# Shaping a nanobody against a BrnT family toxin

An arginine on a loop of this BrnT family toxin meets the starting nanobody from several sides, pairing with an aspartate while a methionine and a leucine rest against it. Aromatic side chains share its loop, and more arginines lie on the surrounding strands and helices.

Target sequence: MTKIAFDASKRLTTLVERGLDMADAAEVFEGDHLTVEDDRFEYGESRYITVGFLAGWMVVLVWTPRGEACRIISMRKANDREQKAYAPRFR

Starting nanobody: EVQLVESGGGLVQPGRSLTLSCAASGFTFSDYDMGWYRQAPGKQRELVAMIIDGDANLADSVKGRFTISRDNAKNSIYLQMNSLRPEDTALYYCAAADSVILKYDYWGQGTQVTVSS

Predicted complex (target, then binder):
């Protein structure tokens, strides 16, 4: 089971504004997903972007490792450009 | 037509402040991560600040002095630069990056910041 961490305030905002609960991110990792490292610049930590699914929506996670947990920095629905780019990769 | 237009640069003395602005048009602004880069003469372009879904990231060399912010309603990002130093002298670029392919798709023309006594 993937261990999930997050900022409580960001979780609340994400749930209210987007209908997505960061605490449910383990479902994204347990299903079909794709992960790439975000190495565009030096964050002082490793950063990853995962595209997968939650409750039937294609979602995009930004996260960083924290020991054995994934700390979720951002969770949102994939936009049209992302859906077009990633949908073929899940077939 | 895609445009990123930087403004707010100038010549200032050390210790002073400037605010850079970047206005974007021609693309769906909220779909892109936004950042500020700078390039000093004879040096490689370097990342100064990036904002990802409201999460601000600053280069170590500017932490505590610079702040990045984003206003999606105005299709704009800002860089507040305080306690400016001569080594901050550079051409500052606004950039828009597509998270899908992890590269910057669009770049501005740049605005010059010169810090000199």
């Amino acid at each position: 089971m993937t261990k999930i961490a997050f900022d409580a305030s960001k979780r609340l905002t994400t749930l209210v504004e987007r209908g997505l609960d960061m605490a449910d991110a383990a479902e994204v990792f347990e299903g079909d997903h794709l992960t790439v490292e975000d190495d565009r610049f030096e964050y002082g930590e490793s950063r990853y972007i995962t595209v997968g699914f939650l409750a039937g929506w294609m979602v995009v996670l930004v996260w960083t490792p924290r020991g054995e947990a994934c700390r979720i920095i951002s969770m949102r629905k994939a936009n049209d450009r992302e859906q077009k780019a990633y949908a073929p990769r899940f077939r | 037509e895609v445009q990123l237009v930087e403004s707010g640069g100038g010549l200032v003395q050390p210790g002073r402040s400037l605010t850079l602005s970047c206005a974007a048009s021609g693309f769906t602004f909220s779909d892109y991560d936004m950042g500020w880069y700078r390039q000093a003469p004879g040096k490689q372009r370097e990342l100064v600040a990036m904002i990802i879904d409201g999460d601000a990231n600053l280069a170590d060399s500017v932490k505590g002095r610079f702040t990045i912010s984003r206003d999606n309603a105005k299709n704009s990002i800002y860089l507040q630069m305080n306690s400016l130093r001569p080594e901050d002298t550079a051409l500052y670029y606004c950039a828009a990056a597509d998270s899908v392919i992890l590269k910057y798709d669009y770049w501005g023309q740049g605005t010059q910041v010169t810090v000199s006594s």

That arginine is the target's R40, with residues numbered sequentially along each chain rather than by an antibody scheme. The nanobody's CDR2 loop covers target F41 and Y43, its CDR3 reaches target R81 and E82, and its CDR1 touches target N79. All structures here are predicted, and binding effects are judged by scoring their interfaces, with nothing measured. Each design is built from the current lead, the best so far, and every mutation is in the nanobody.

Design 1. M to A at position 50 scores above the start and becomes the current lead. In CDR2, the methionine lies against target R40 and F41, while alanine keeps only F41. The nanobody shifts, and its I52 now meets both residues, so the smaller side chain may make room for a different fit.

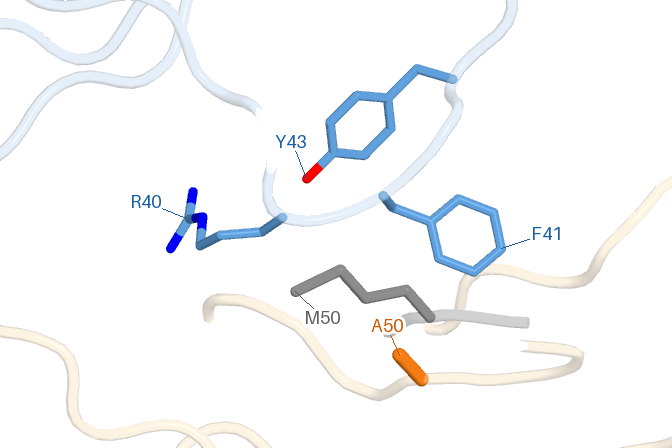
M to A at position 50 beside target R40, F41 and Y43, with the old side chain gray, the new one orange and target residues blue. Throughout, dashed lines are the polar contacts of just the one model drawn; only those that persist from model to model count as bonds in the text.

Design 2. A to D at position 97, in CDR3, scores below the current lead. Neither side chain holds a steady target contact, but the nanobody's I52 loses target R40 and its D53 trades target R18 for S74. The cost may be indirect.

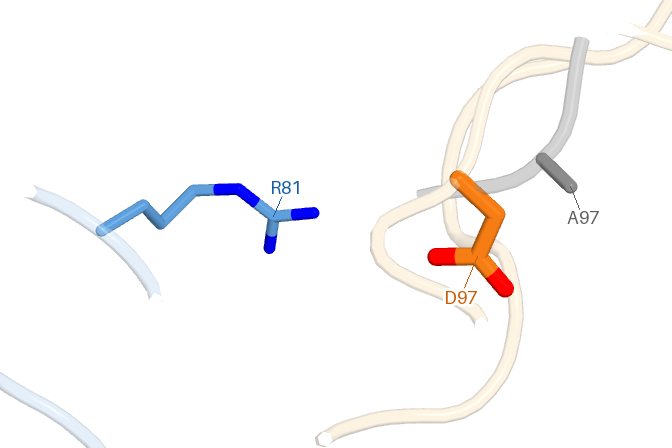
A to D at position 97, with target R81.

Design 3. With I to T at position 101, the design scores above the current lead and replaces it. This CDR3 position has no lasting target contact in either form. Nearby, the nanobody's Y104 gains a hydrogen bond to the backbone of target R40, which may contribute.

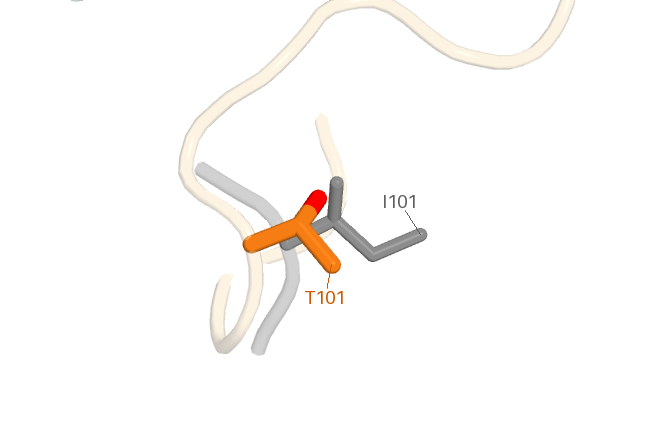
I to T at position 101, with no target residue close enough to draw.

Design 4. N to H at position 57, L to Y at position 58, A to D at position 97 and S to D at position 99 together score far below the current lead. Beforehand, the nanobody's N57 rests on target F41 and Y43, and its S99 hydrogen-bonds to target E82. Afterward the nanobody cannot be placed reliably, and no single mutation can be blamed.

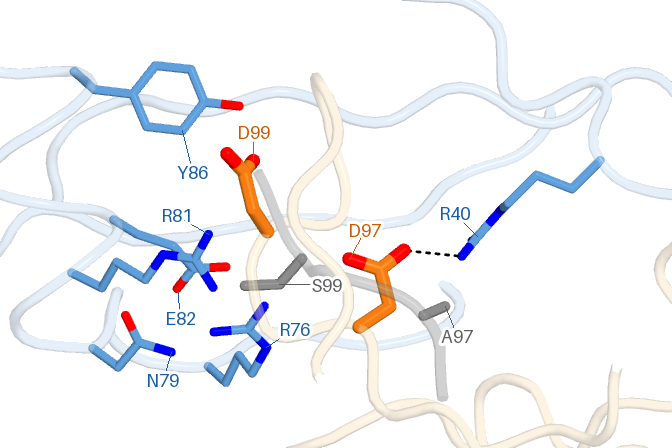
S to D at position 99 and A to D at position 97, near target R40, R76, R81 and E82.

Design 5. Pairing N to Y at position 57 with A to L at position 97 lifts the design above the current lead, and both carry forward. The tyrosine keeps target F41 and Y43 while adding packing and a hydrogen bond with target R47. The leucine reaches target R40, whose hydrocarbon stem can suit a nonpolar neighbor. Either mutation could account for the gain.

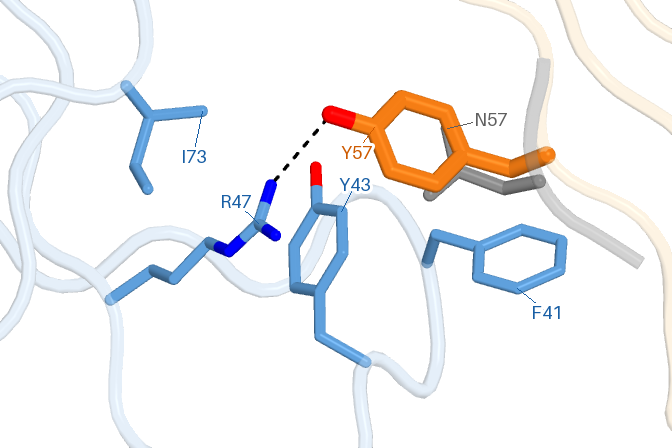
N to Y at position 57, with target F41, Y43, R47 and I73.

Design 6. Y to N at position 57 scores about level with the current lead, which keeps its tyrosine. Asparagine holds target F41 but gives up Y43 and R47. Since this reversal makes so little difference, the nanobody's L97 probably supplies most of the previous gain.

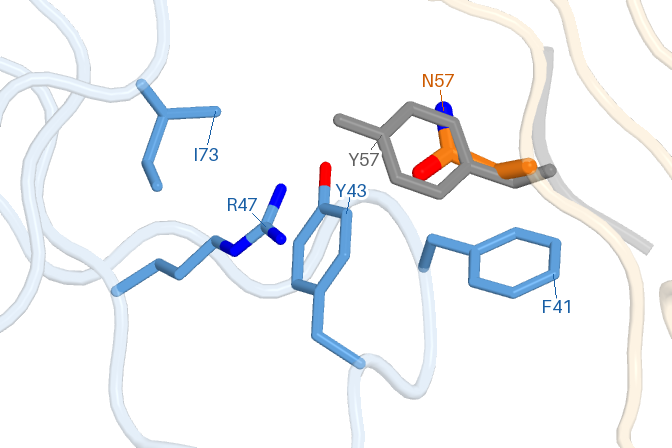
Y to N at position 57, with target F41, Y43, R47 and I73.

Design 7. I to V at position 52 lands far below the current lead. One carbon shorter, this CDR2 residue touches target F41 instead of R40, and the neighboring D53 loses its salt bridges to target R40 and R76. Isoleucine may help hold the loop where those charges can pair.

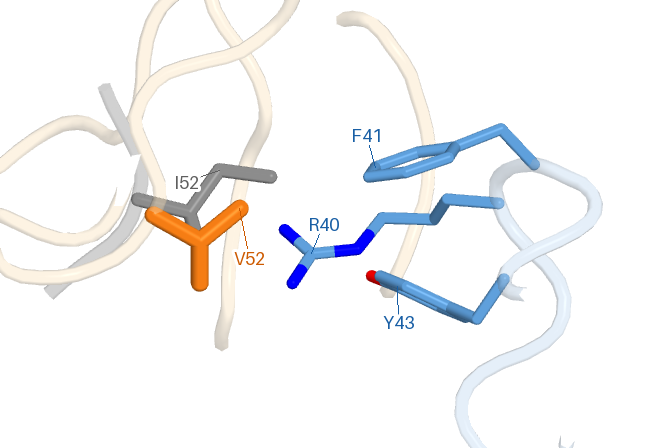
I to V at position 52, beside target R40, F41 and Y43.

Design 8. D to E at position 98 plus S to T at position 99 scores far below the current lead. The original CDR3 pair forms a salt bridge with target R81 and a hydrogen bond with target E82. Both mutations preserve the chemistry while adding a carbon, yet no dependable binding arrangement is predicted, leaving the cause unresolved.

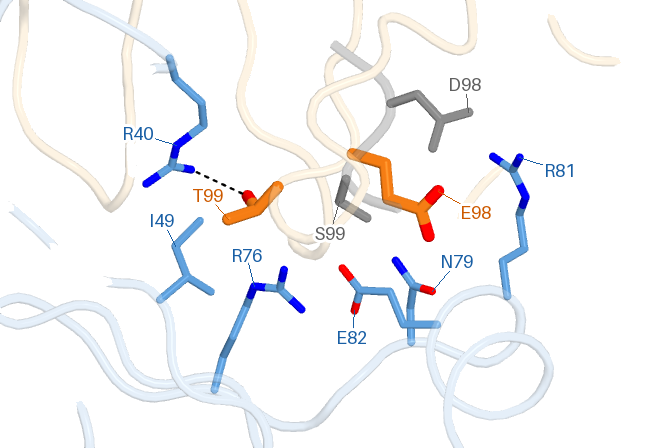
D to E at position 98 and S to T at position 99, near target R76, R81 and E82.

Design 9. S to K at position 99 roughly ties with the current lead, so serine stays. Lysine loses the hydrogen bond to target E82 but lies along both E82 and R76, close to the latter's positive charge. Extra packing may offset the repulsion and the missing bond.

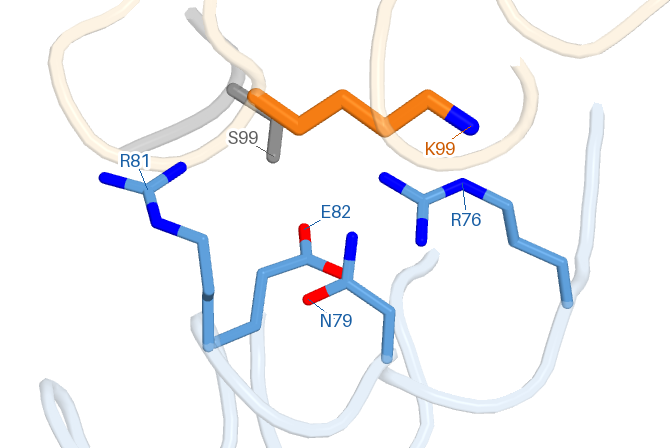
S to K at position 99, with target R76, N79, R81 and E82.

Design 10. A to D at position 50 drops the design far below the current lead. Where alanine only grazes target F41, aspartate forms a salt bridge with target R47. Meanwhile the nanobody's I52 loses target R40 and its D31 loses target N79, suggesting that the new pairing comes at the expense of the wider fit.

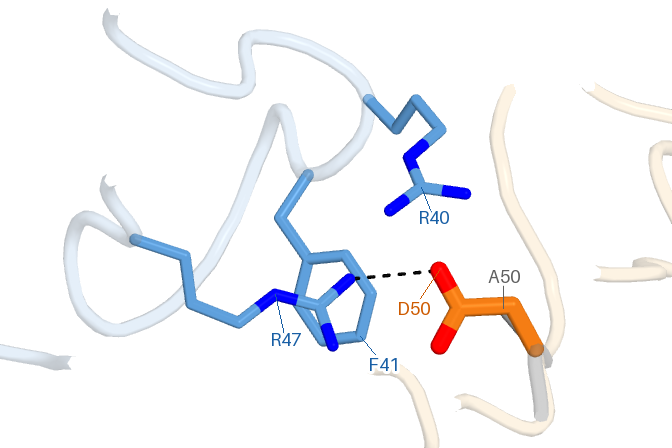
A to D at position 50, with the old binder laid onto the new pose beside target R40, F41 and R47.

Design 11. D to Y at position 53 and D to Q at position 55 jointly score far below the current lead. The two CDR2 aspartates form salt bridges, D53 with target R40 and R76, and D55 with target K10. Tyrosine instead sits against target I49, V60, V62 and R76, and glutamine against target I73. That packing apparently cannot replace the charge pairs.

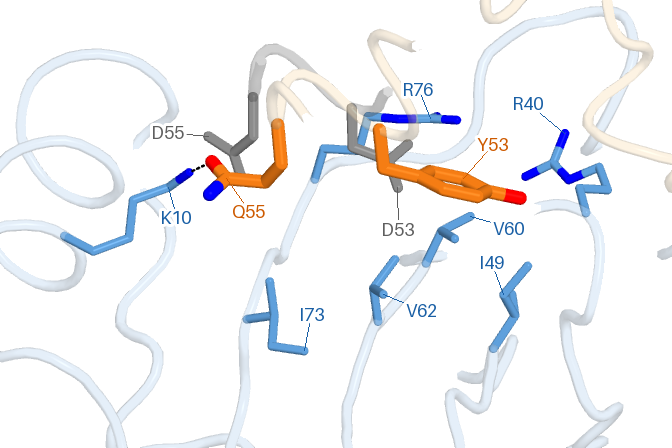
D to Y at position 53 and D to Q at position 55, near target K10, R40, I73 and R76.

Design 12. Combining L to Y at position 58 with S to Y at position 99 puts the design far below the current lead. Position 58 only brushes target F41 either way. Y99 swaps serine's hydrogen bond to target E82 for bonds to target R40 and Y86, while the nanobody's D53 loses its salt bridge to target R76. Crowding is plausible, though neither mutation is tested alone.

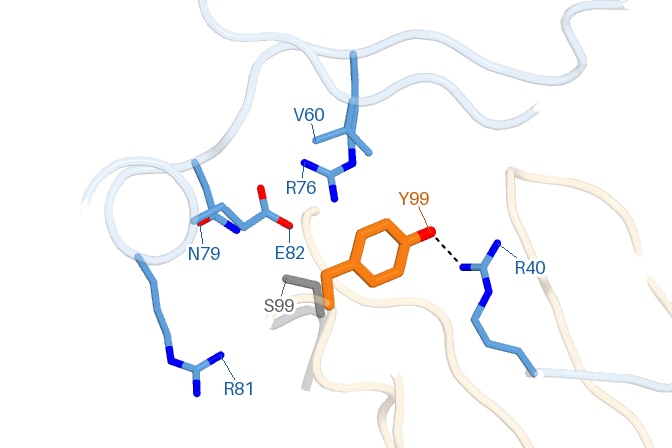
S to Y at position 99, among target R40, V60, R76 and E82.

Design 13. On its own, D to Y at position 53 also scores far below the current lead. The ring again settles on target I49, V60, V62 and R76, giving up both salt bridges and a backbone hydrogen bond with target R18. This mutation is enough for a large loss, probably because the surrounding arginines favor a compact acid.

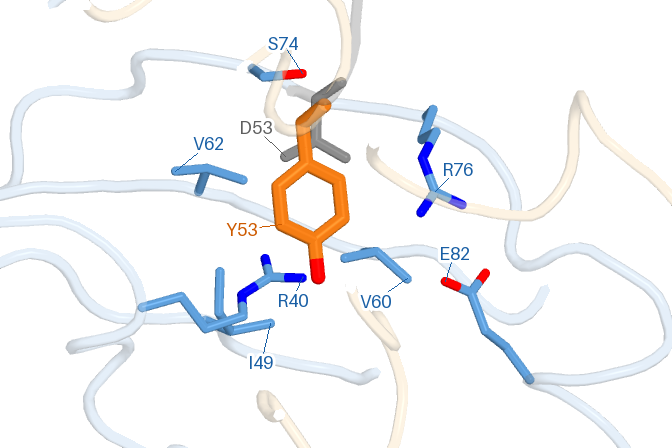
D to Y at position 53, among target R40, I49, V60, V62 and R76.

Design 14. Y to F at position 57 falls far below the current lead. The ring still meets target F41, Y43 and R47, but without its hydroxyl it cannot hydrogen-bond to R47. That bond is not the whole explanation, since asparagine lacks it too in design 6. The position may prefer a side chain with a polar group.

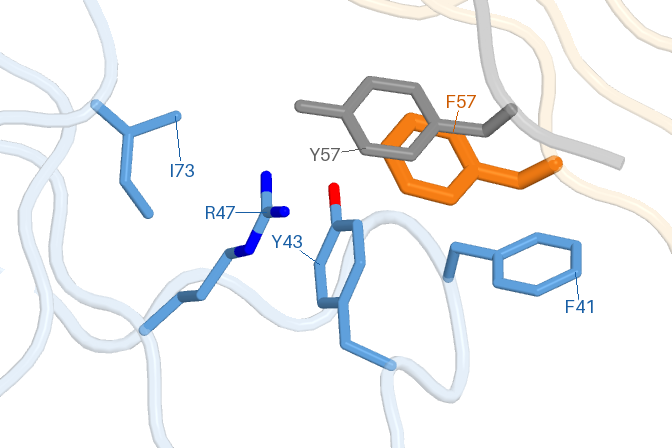
Y to F at position 57, with target F41, Y43, R47 and I73.

Design 15. After L to V at position 97, the design scores far below the current lead. Valine keeps target R40 and adds F41, but the nanobody moves, parting its I52 from R40 and its Y57 from F41. Leucine's longer reach may let it meet the arginine without disturbing CDR2.

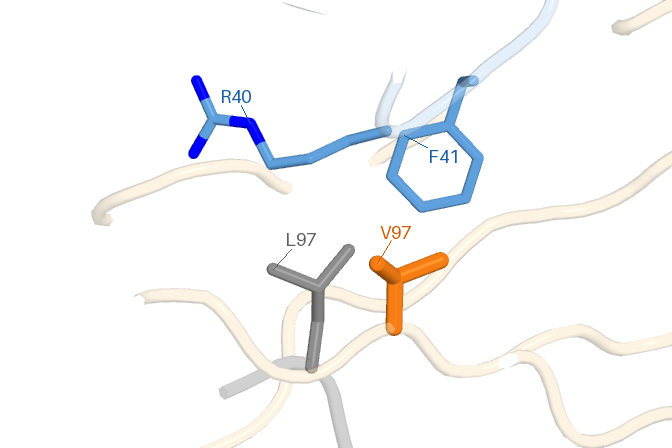
L to V at position 97, beside target R40 and F41.

Design 16. D to K at position 55 comes in far below the current lead. The salt bridge to target K10 disappears, and the new positive charge sits near target R47. Exchanging attraction for repulsion is the likely cost.

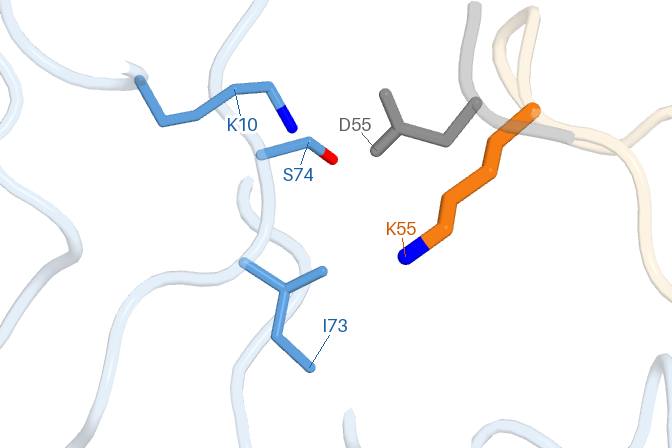
D to K at position 55, with target K10, I73 and S74.

Design 17. Y to L at position 57 scores below the current lead. Leucine retains target F41 and Y43 but loses R47 entirely. This fits a preference for some polarity here, although the contacts do not explain why leucine fares better than phenylalanine.

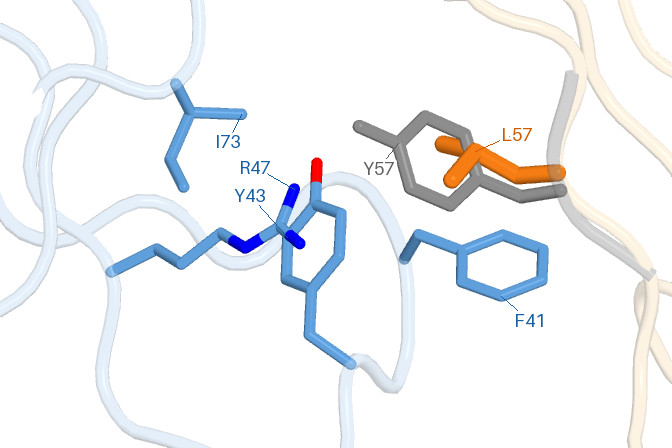
Y to L at position 57, with target F41, Y43, R47 and I73.

Design 18. Y to N at position 57 with T to I at position 101 ends up below the current lead. Asparagine keeps target F41 and Y43 but loses R47, and position 101 still has no steady partner. Because the asparagine alone is about neutral, the loss points to position 101, in agreement with design 3, though no direct contact explains it.

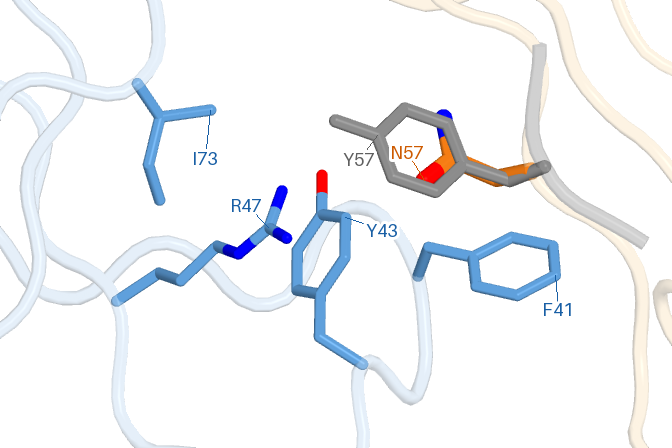
Y to N at position 57, beside target F41, Y43, R47 and I73.

Design 19. D to Y at position 31, A to M at position 50, Y to N at position 57 and Y to W at position 104 together score above the current lead, and all are kept. In CDR1, Y31 extends a contact with target N79 to D80 and R81, hydrogen-bonding to D80. M50 rests on target R40 and F41, N57 gives up target R47, and W104 loses a glancing touch on R40. The broader reach of Y31 may help, but the credit cannot be divided.

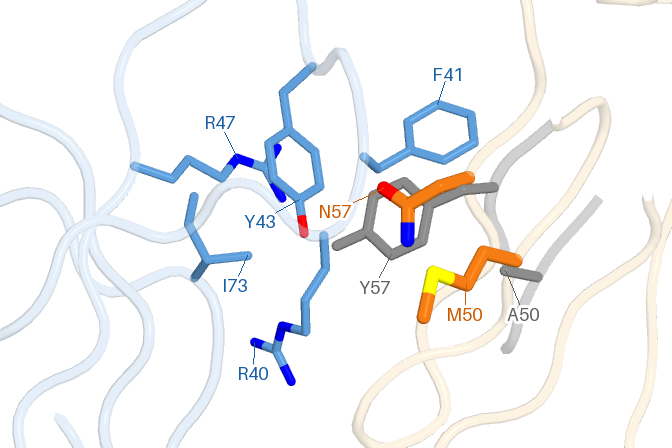
Y to N at position 57 and A to M at position 50, with target R40, F41, Y43 and R47.

Design 19 is the best overall, scoring far above the start with a confidently predicted interface. Positions 50 and 57 are back to their starting residues, leaving Y31, L97, T101 and W104 as the differences.

Final nanobody: EVQLVESGGGLVQPGRSLTLSCAASGFTFSYYDMGWYRQAPGKQRELVAMIIDGDANLADSVKGRFTISRDNAKNSIYLQMNSLRPEDTALYYCAALDSVTLKWDYWGQGTQVTVSS

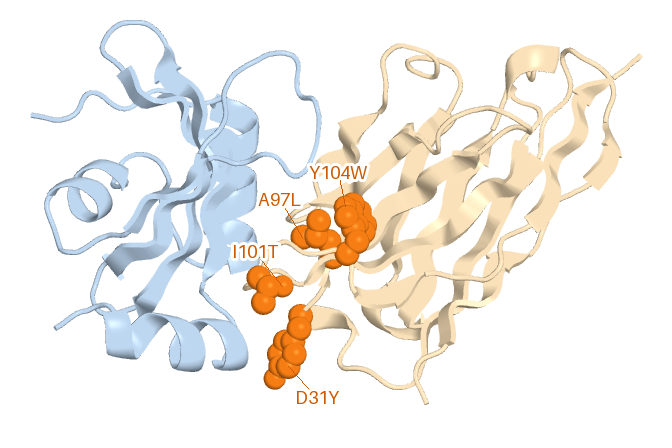
The whole final complex, with the target pale blue, the binder pale orange and side chains that differ from the start as orange spheres.

Against this target, the predictions favor acids facing its positive charges: binder D33 at target R40, D53 at R76, D55 at K10 and D98 at R81. They also favor nonpolar side chains around target R40, supplied by binder I52, L97 and L102. Binder L47 and M50 cover target F41, though alanine also serves at position 50, depending on context.

Elsewhere on the binder, the favored choices are asparagine or tyrosine at position 57, against the target's aromatic loop, and threonine at position 101. Binder Y31, S99 and V100 meet the target's helical stretch from D80 to A85, with lysine tolerated at position 99.

Predicted binding suffers when the binder loses its acid at position 53, reverses the charge at 55, shortens 52 or 97 to valine, or carries phenylalanine or leucine at 57. Aspartate at 50 or 97 is also disfavored, so even on this arginine-rich surface, an acid seems to help only where it preserves the surrounding fit.